Side-chain preferences of a minibinder against a DUF4825 protein

A threonine in a loop just beyond a β-strand is the distinctive residue of this site on a DUF4825 domain-containing protein from Bacillales, offering hydrogen bonds through both backbone and hydroxyl group. The effect of every replacement is inferred from predicted complexes, so structures and outcomes alike are computed rather than measured.

Target sequence: MKKISRYICFSMLMLLLLNGCGFNNGGNNSSSQDIFQHKGSVIGDNSAVINIIGQLQRNQEFEELSLETKEKPYGMSLTYGNIDSNITEKEYKEMAIYNATFLFALIDNAEWITFNFDDKYKIDRSQLQDWYDEDLNKFTNEEELETFVQKTIDENKINQLFTKS

Starting sequence of the 89-residue binder: VSDSDPYTIQLQLDARSGILNVAQIEPGEPGLSDAKVKGFRGRDEVVAELRRVIREALENPSANRRAVIRAAALALRALGEPVPEEYLQ

Computed backbone of the complex, before any changes:
């Protein structure tokens, strides 16, 4: 019993060290930092989805993911904790757009995402693509997508997407 | 639902945040997983969650409860926690 448990614990510890210590905050272009390695994932690949979320904004506040794959349209709900009262509603909306854009660009069959912060923000793929006037599946690398997102996210354009009061 | 219905628990550390993820995974539509993933800050919280999963399965006679109990018990044992042998069957 203890021999097998020690081997399992030792292996898990070595894997954790490789992920955390081998590539700490040094390289920007290492393979572990390339979020686009997950491009073309399906929403049912929970490991890919979690890895993507771990590289997106507010990953340190992540609390819960629910994948909804039992009937179409497929989607997910994301819950973030530690809501900072100094963070404005506009900043949460910008974060939701940024994270949703990456998730839709990388995950082929995700059709909606609900973000649970203080409030709930639901973003549909079709609505977001209409707002961008662009098919998000076309993007091939992180720099290309981030540049595109930043060009589009300004205070005036974001209000168009969230038109309900 | 039979013992052959897949149910999996994955444990995952996010080294960037230090968050320990507990993923409860079952089938969605064919070829897809339907997953719930909770993040925790420490090992004791993960152990408590795994024990909560077992307790709920024992109290809720679902068709897959044996598979749920076995998956959570295996995860507990992988963490070095004692589990009753009947949970591993």
């Amino acid at each position: 019993m203890k021999k097998i448990s020690r081997y399992i614990c030792f292996s898990m510890l070595m894997l954790l060290l490789l992920n955390g210590c081998g590539f700490n905050n040094g390289g920007n272009n290492s393979s572990s930092q390339d979020i686009f390695q997950h491009k073309g994932s399906v929403i049912g690949d929970n490991s890919a989805v979690i890895n993507i979320i771990g590289q997106l904004q507010r990953n340190q506040e992540f609390e819960e993911l629910s994948l909804e794959t039992k009937e179409k349209p497929y989607g997910m709900s994301l819950t973030y904790g530690n809501i900072d009262s100094n963070i404005t509603e506009k900043e949460y909306k910008e974060m939701a757009i940024y994270n949703a854009t990456f998730l839709f660009a990388l995950i082929d069959n995700a059709e909606w995402i609900t973000f649970n912060f203080d409030d709930k923000y639901k973003i549909d793929r079709s609505q977001l693509q209409d707002w961008y006037d662009e098919d998000l599946n076309k993007f091939t690398n992180e720099e290309e997508l981030e540049t595109f997102v930043q060009k589009t996210i300004d205070e005036n354009k974001i209000n168009q997407l969230f038109t309900k009061s | 639902v039979s013992d052959s219905d897949p149910y999996t628990i994955q444990l995952q550390l996010d080294a960037r945040s230090g968050i320990l993820n507990v993923a409860q995974i079952e089938p969605g539509e064919p070829g897809l997983s339907d997953a719930k993933v909770k993040g925790f800050r420490g090992r004791d919280e993960v152990v408590a969650e795994l024990r909560r999963v077992i307790r709920e399965a024992l109290e809720n006679p679902s068709a897959n409860r044996r598979a749920v109990i076995r998956a959570a018990a295996l995860a507990l044992r992988a963490l070095g926690e004692p589990v009753p042998e009947e949970y591993l069957q």

That threonine is Thr69. In the starting model, the binder's third strand pairs with the target's backbone from Glu63 to Leu67, and binder residues Glu29, Leu32, Ser33 and Asp34 gather around Thr69. Each candidate is built from, and compared with, the best design so far, called the parent sequence.

The combination Leu13→Phe, Leu32→Pro and Asp34→Glu merits attention because it is predicted to impair binding severely. In the parent, Leu13 rests on target Leu16, Leu32 lies against target Val42, Thr69 and Tyr74, and Asp34 bonds to target Thr69 and Lys70. The candidate has no reliable pose. Proline may distort the strand and the longer glutamate may overreach its partners, but the causes cannot be separated.

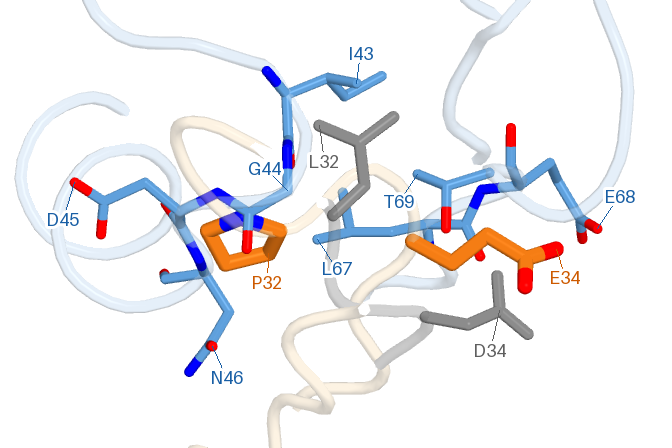
Asp34→Glu and Leu32→Pro overlaid on the parent pose near target Leu67, Glu68 and Thr69, with old side chains gray, new ones orange and target residues blue. Here and below, any dashes link polar atoms that lie close in one sampled model; the text follows the consensus of the predictions, so the two can differ.

Where Ser17→Tyr, Ile19→Pro and Leu32→Phe are made together, predicted affinity falls steeply. Ser17 and Ile19 only graze the target around Asn59 and Gln60, and the model cannot place the altered binder with confidence. Proline removes a backbone hydrogen-bond donor from the second strand, and phenylalanine may crowd Leu32's place beside target Tyr74, although neither is tested alone.

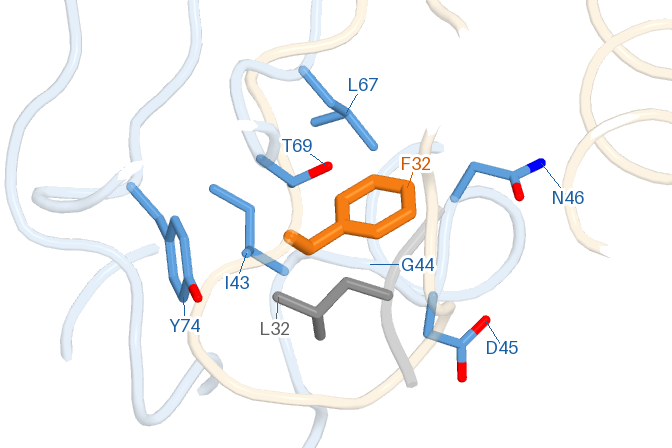
Leu32→Phe overlaid on the parent pose near target Leu67, Thr69 and Tyr74.

The complex formed by the binder bearing Asp14→Tyr, Glu29→Phe and Ala78→Gly is likely far looser than the parent's. No dependable arrangement emerges. Of the original residues, only Glu29 is closely engaged, pairing with the backbone of target Thr69, lying along Lys70 and Glu71, and hydrogen-bonding to Tyr74. Phenylalanine cannot make that side-chain bond, but glycine could also weaken the binder's second helix.

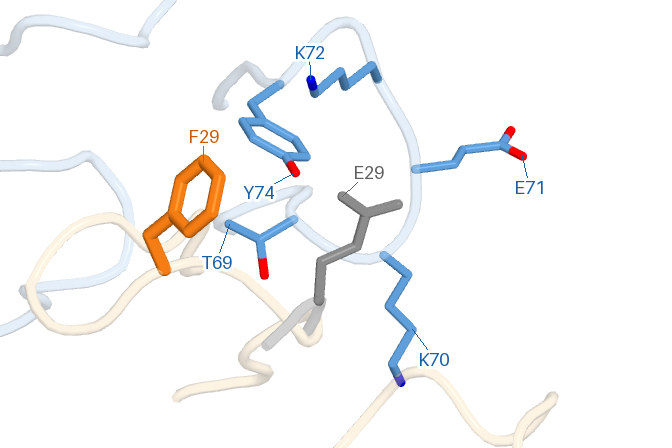
Glu29→Phe overlaid on the parent pose near target Thr69, Lys70, Glu71 and Tyr74.

In the Leu32→Gly variant, the binder's predicted hold on the target is much weaker. This replacement alone leaves the pose uncertain. Glycine has no side chain to cover target Thr69 and Tyr74, and it makes the strand more flexible; either effect could explain the loss.

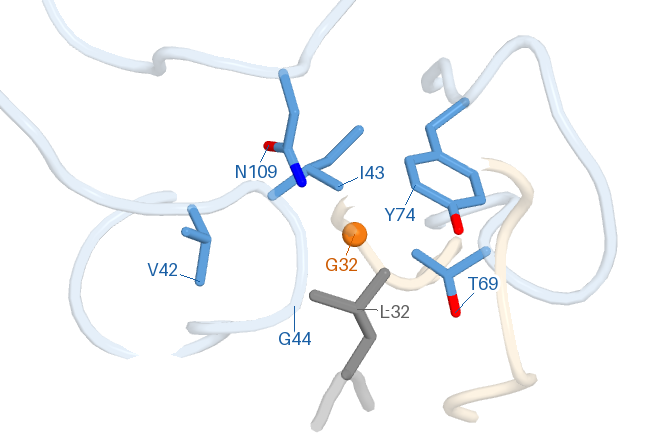
Leu32→Gly overlaid on the parent pose near target Val42, Thr69 and Tyr74.

Gly28→Gln is of interest because it greatly impairs modelled binding. Glutamine packs against target Thr69 and Lys70, which glycine merely brushes, but the binder shifts. Neighbouring Glu29 loses its backbone bond to Thr69 and its packing on Lys70, while binder Gln10 releases target Asn46. The added bulk appears to displace interactions more valuable than those it brings.

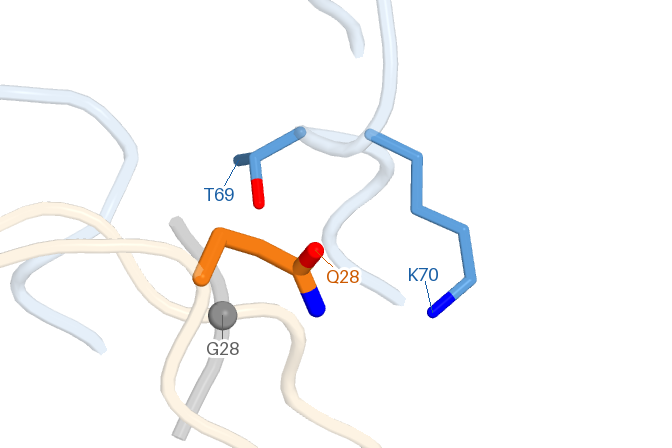
Gly28→Gln beside target Thr69 and Lys70.

With Gly39→Arg in place, predicted affinity climbs. Arginine keeps this third-strand position's backbone bond to target Glu63 and adds packing against Phe62 and Glu63. As the pose adjusts, binder Val37 reaches target Asn46, while binder Gln10 and Ile25 give up contacts with it. A long, positive side chain plausibly suits this aromatic and acidic surface, and may steady the strand. This candidate becomes the parent sequence.

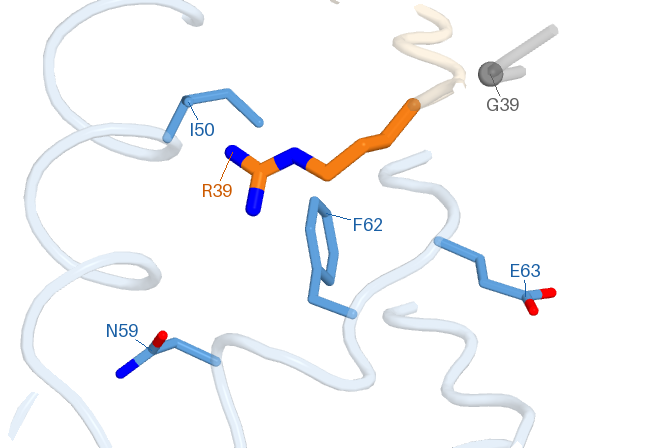
Gly39→Arg near target Asn59, Phe62 and Glu63.

The complex carrying Asp5→Glu is likely no different in strength from the parent's. Although the pose moves, neither acid makes a lasting target contact from this loop in these models, so extra length at the same charge seems to offer nothing. Asp5 is retained.

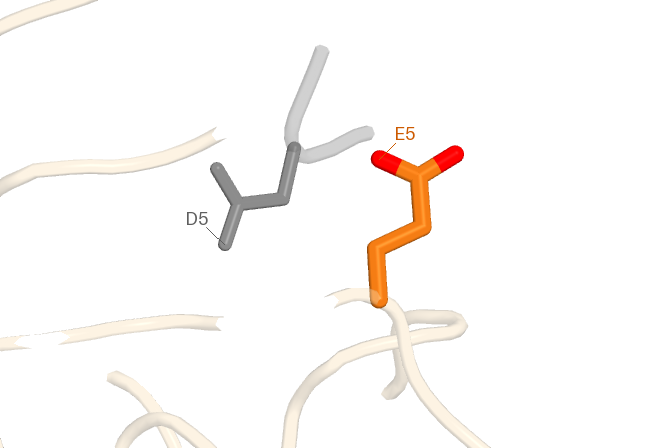
Asp5→Glu, with the parent overlaid on the new pose and no target residue near enough to draw.

In the Leu32→Gln variant, the computed hold on the target is essentially unchanged. Glutamine still packs on target Thr69 and Tyr74, and trades the Val42 contact for hydrogen bonds to Asn109 and the backbone of Gly44. Binder Arg39 also bonds to target Asn59 in the shifted pose. Set beside the glycine result, this suggests that position 32 needs a side chain for packing, though not necessarily a hydrophobic one. The parent keeps leucine.

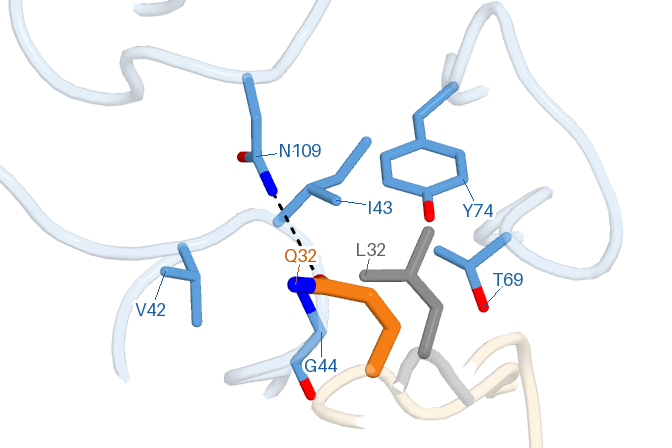
Leu32→Gln among target Gly44, Thr69, Tyr74 and Asn109.

The set Glu29→Tyr, Lys36→Asn and Ala67→Asn deserves notice because it is expected to impair binding heavily. No credible pose remains. Tyrosine puts a bulky ring where Glu29 meets target Tyr74, and asparagine cannot reproduce the salt bridge that Lys36 makes with target Glu64 in this parent. Ala67, in the second helix, has no stable target contact. Any of these replacements could contribute.

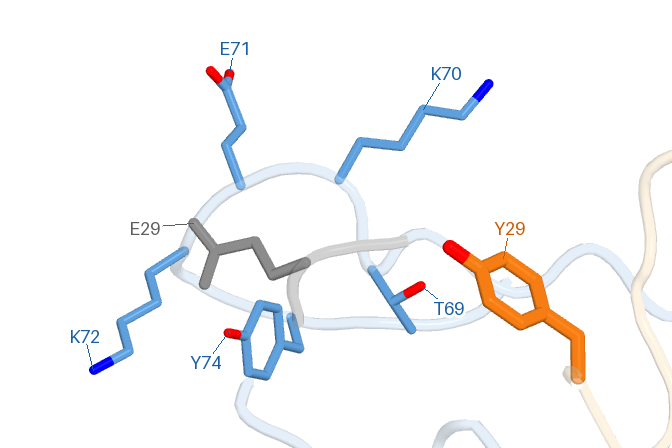
Glu29→Tyr overlaid on the parent pose near target Thr69, Lys70, Glu71 and Tyr74.

When Lys36→Glu is made alone, modelled affinity drops sharply. The packing and salt bridge with target Glu64 disappear, and the binder adopts a different pose in which Glu36 has no steady partner. Repulsion is a reasonable inference, since this stretch of the target carries Glu63, Glu64 and Glu68. Loss of the positive charge may also matter in the preceding asparagine candidate.

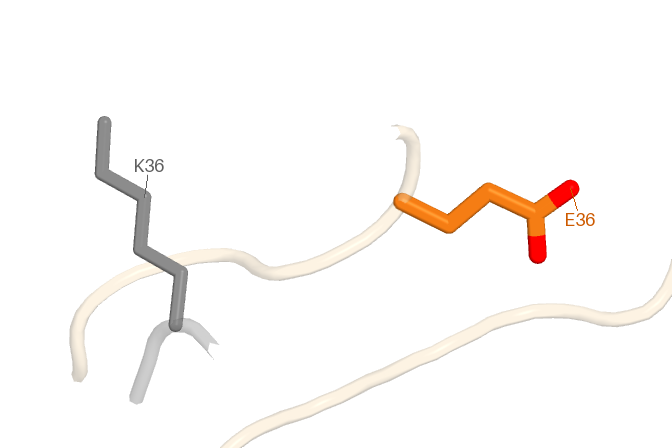
Lys36→Glu, with the parent overlaid on the new pose and no target residue near enough to draw.

The complex bearing Arg16→Lys is likely about as tight as the parent's. Arginine has no persistent contact from this loop, and lysine only skims target Asn19. In the shifted pose, binder Asp34 loses a bond to the backbone of target Glu68 and binder Val37 leaves target Asn46, apparently at little cost. Arginine stays.

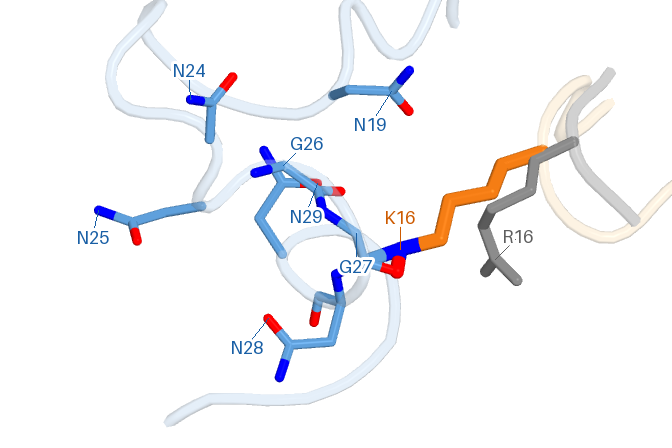
Arg16→Lys near target Asn19 and the stretch from Asn24 to Asn29.

In the variant combining Ser17→Ala, Glu26→Ser and Leu32→Gln, the predicted hold is stronger. Position 17 remains out of steady contact, Ser26 gives up the salt bridge to target Lys70, and Gln32 packs on target Thr69 and Tyr74. The binder resettles, with its Pro27 backbone bonding to Lys70, its Arg39 bonding to target Asn59 and its Asn64 meeting target Ser11, while Asp34 loses its bond to the Glu68 backbone. Since Leu32→Gln alone is neutral, the gain probably involves one or both other replacements. All three pass into the new parent sequence.

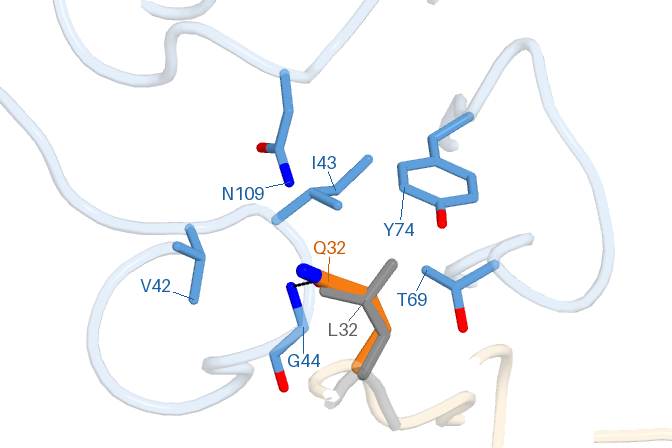
Leu32→Gln near target Val42, Thr69 and Tyr74.

The grouping Pro27→Leu, Asn64→Leu and Leu74→Tyr is instructive because it markedly impairs predicted binding. Position 27 loses its backbone bond to target Lys70, and Leu64 exchanges a hydrogen bond and packing at target Ser11 for contact with Ile8. The binder's new Tyr74 packs on target Leu15. Binder Asp34 gains a bond to the Lys70 backbone, but Glu29 detaches from target Thr69, Lys70 and Glu71. That detachment recalls Gly28→Gln and suggests that proline helps to position this segment, though the replacements are confounded.

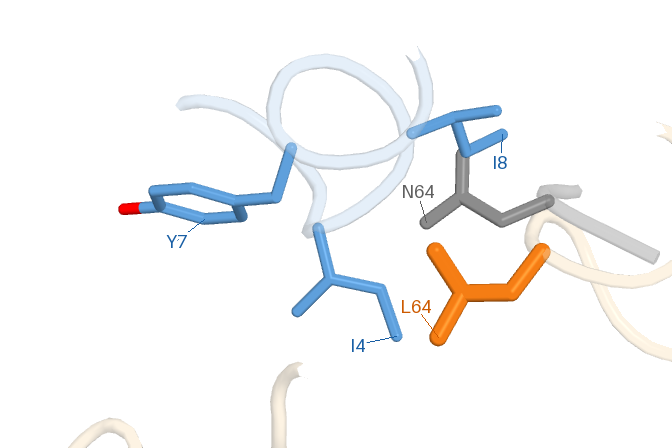
Asn64→Leu near target Ile4, Tyr7 and Ile8, with the parent overlaid on the new pose.

Where Ser33→Ala is made, predicted affinity is preserved. This third-strand position bonds to target Thr69 through its backbone, and alanine keeps that bond despite a shift in pose. The hydroxyl therefore seems dispensable, but with no gain the parent retains serine.

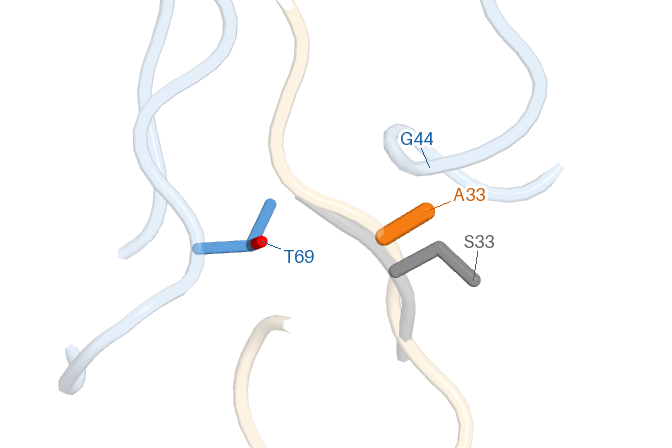
Ser33→Ala beside target Gly44 and Thr69.

The complex containing Arg55→Ala is likely as stable as the parent's. Neither residue engages the target consistently from the binder's first helix, which probably explains why the charge can be removed without effect. The replacement is not carried forward.

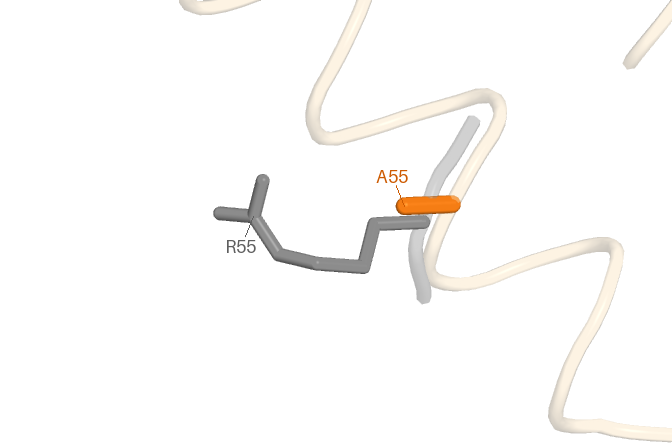
Arg55→Ala, with no target residue near enough to draw.

In the variant with Tyr7→Ala, Glu29→His and Leu74→Tyr, the modelled hold is about the same. Binder positions 7 and 74 lose only glancing contacts. His29 no longer packs on target Lys70 or Glu71, but keeps the backbone bond to Thr69 and both packing and hydrogen bonding with target Tyr74. The shifted pose also sheds some packing by binder Gln32 and Asn64, and eases binder Asp34 away from the like-charged target Glu68. Position 29 thus appears not to require a negative charge, and Leu74→Tyr is tolerated in this company. The parent stands.

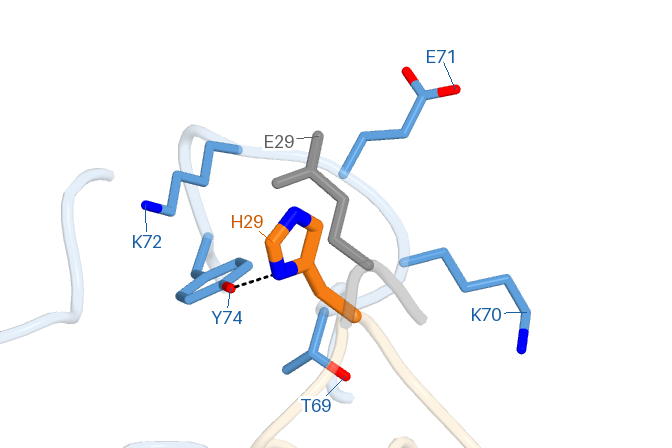
Glu29→His near target Thr69, Lys70, Glu71 and Tyr74.

The best design overall carries Ser17→Ala, Glu26→Ser, Leu32→Gln and Gly39→Arg. It is predicted to bind far better than the starting design, with a confidently modelled interface.

Final sequence: VSDSDPYTIQLQLDARAGILNVAQISPGEPGQSDAKVKRFRGRDEVVAELRRVIREALENPSANRRAVIRAAALALRALGEPVPEEYLQ

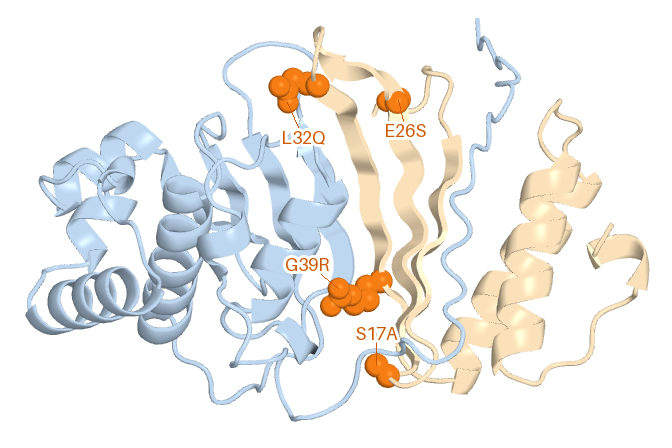
The final complex, with the target pale blue, the binder pale orange and side chains that differ from the start as orange spheres.

The predictions favor a binder strand paired with target Glu63, Leu65 and Leu67 through positions 39, 37 and 35, and secured at both ends. In the final model, Ala35 packs on target Leu67 and Val37 on Asn46, Ile50 and Leu65. At one end, arginine is preferred to glycine at position 39, against target Asn59, Phe62 and Glu63, while binder Arg41 bonds to the nearby target backbone. Lysine is favored at position 36, near the target's acidic residues, although its salt bridge is not a steady feature of the final model.

At the other end, the predictions favor preserving the backbone bonds from positions 29, 33 and 34 to target Thr69, along with Asp34's salt bridge to Lys70. Position 29 accepts glutamate or histidine, both hydrogen-bonding to target Tyr74; position 32 accepts leucine or glutamine; and position 33 accepts serine or alanine. The clearest things to avoid are added bulk at Gly28, glycine at 32 and a negative charge at 36. Proline in the strands, phenylalanine or tyrosine at 29, and the loss of Pro27 also warrant caution, although they appear only alongside other replacements.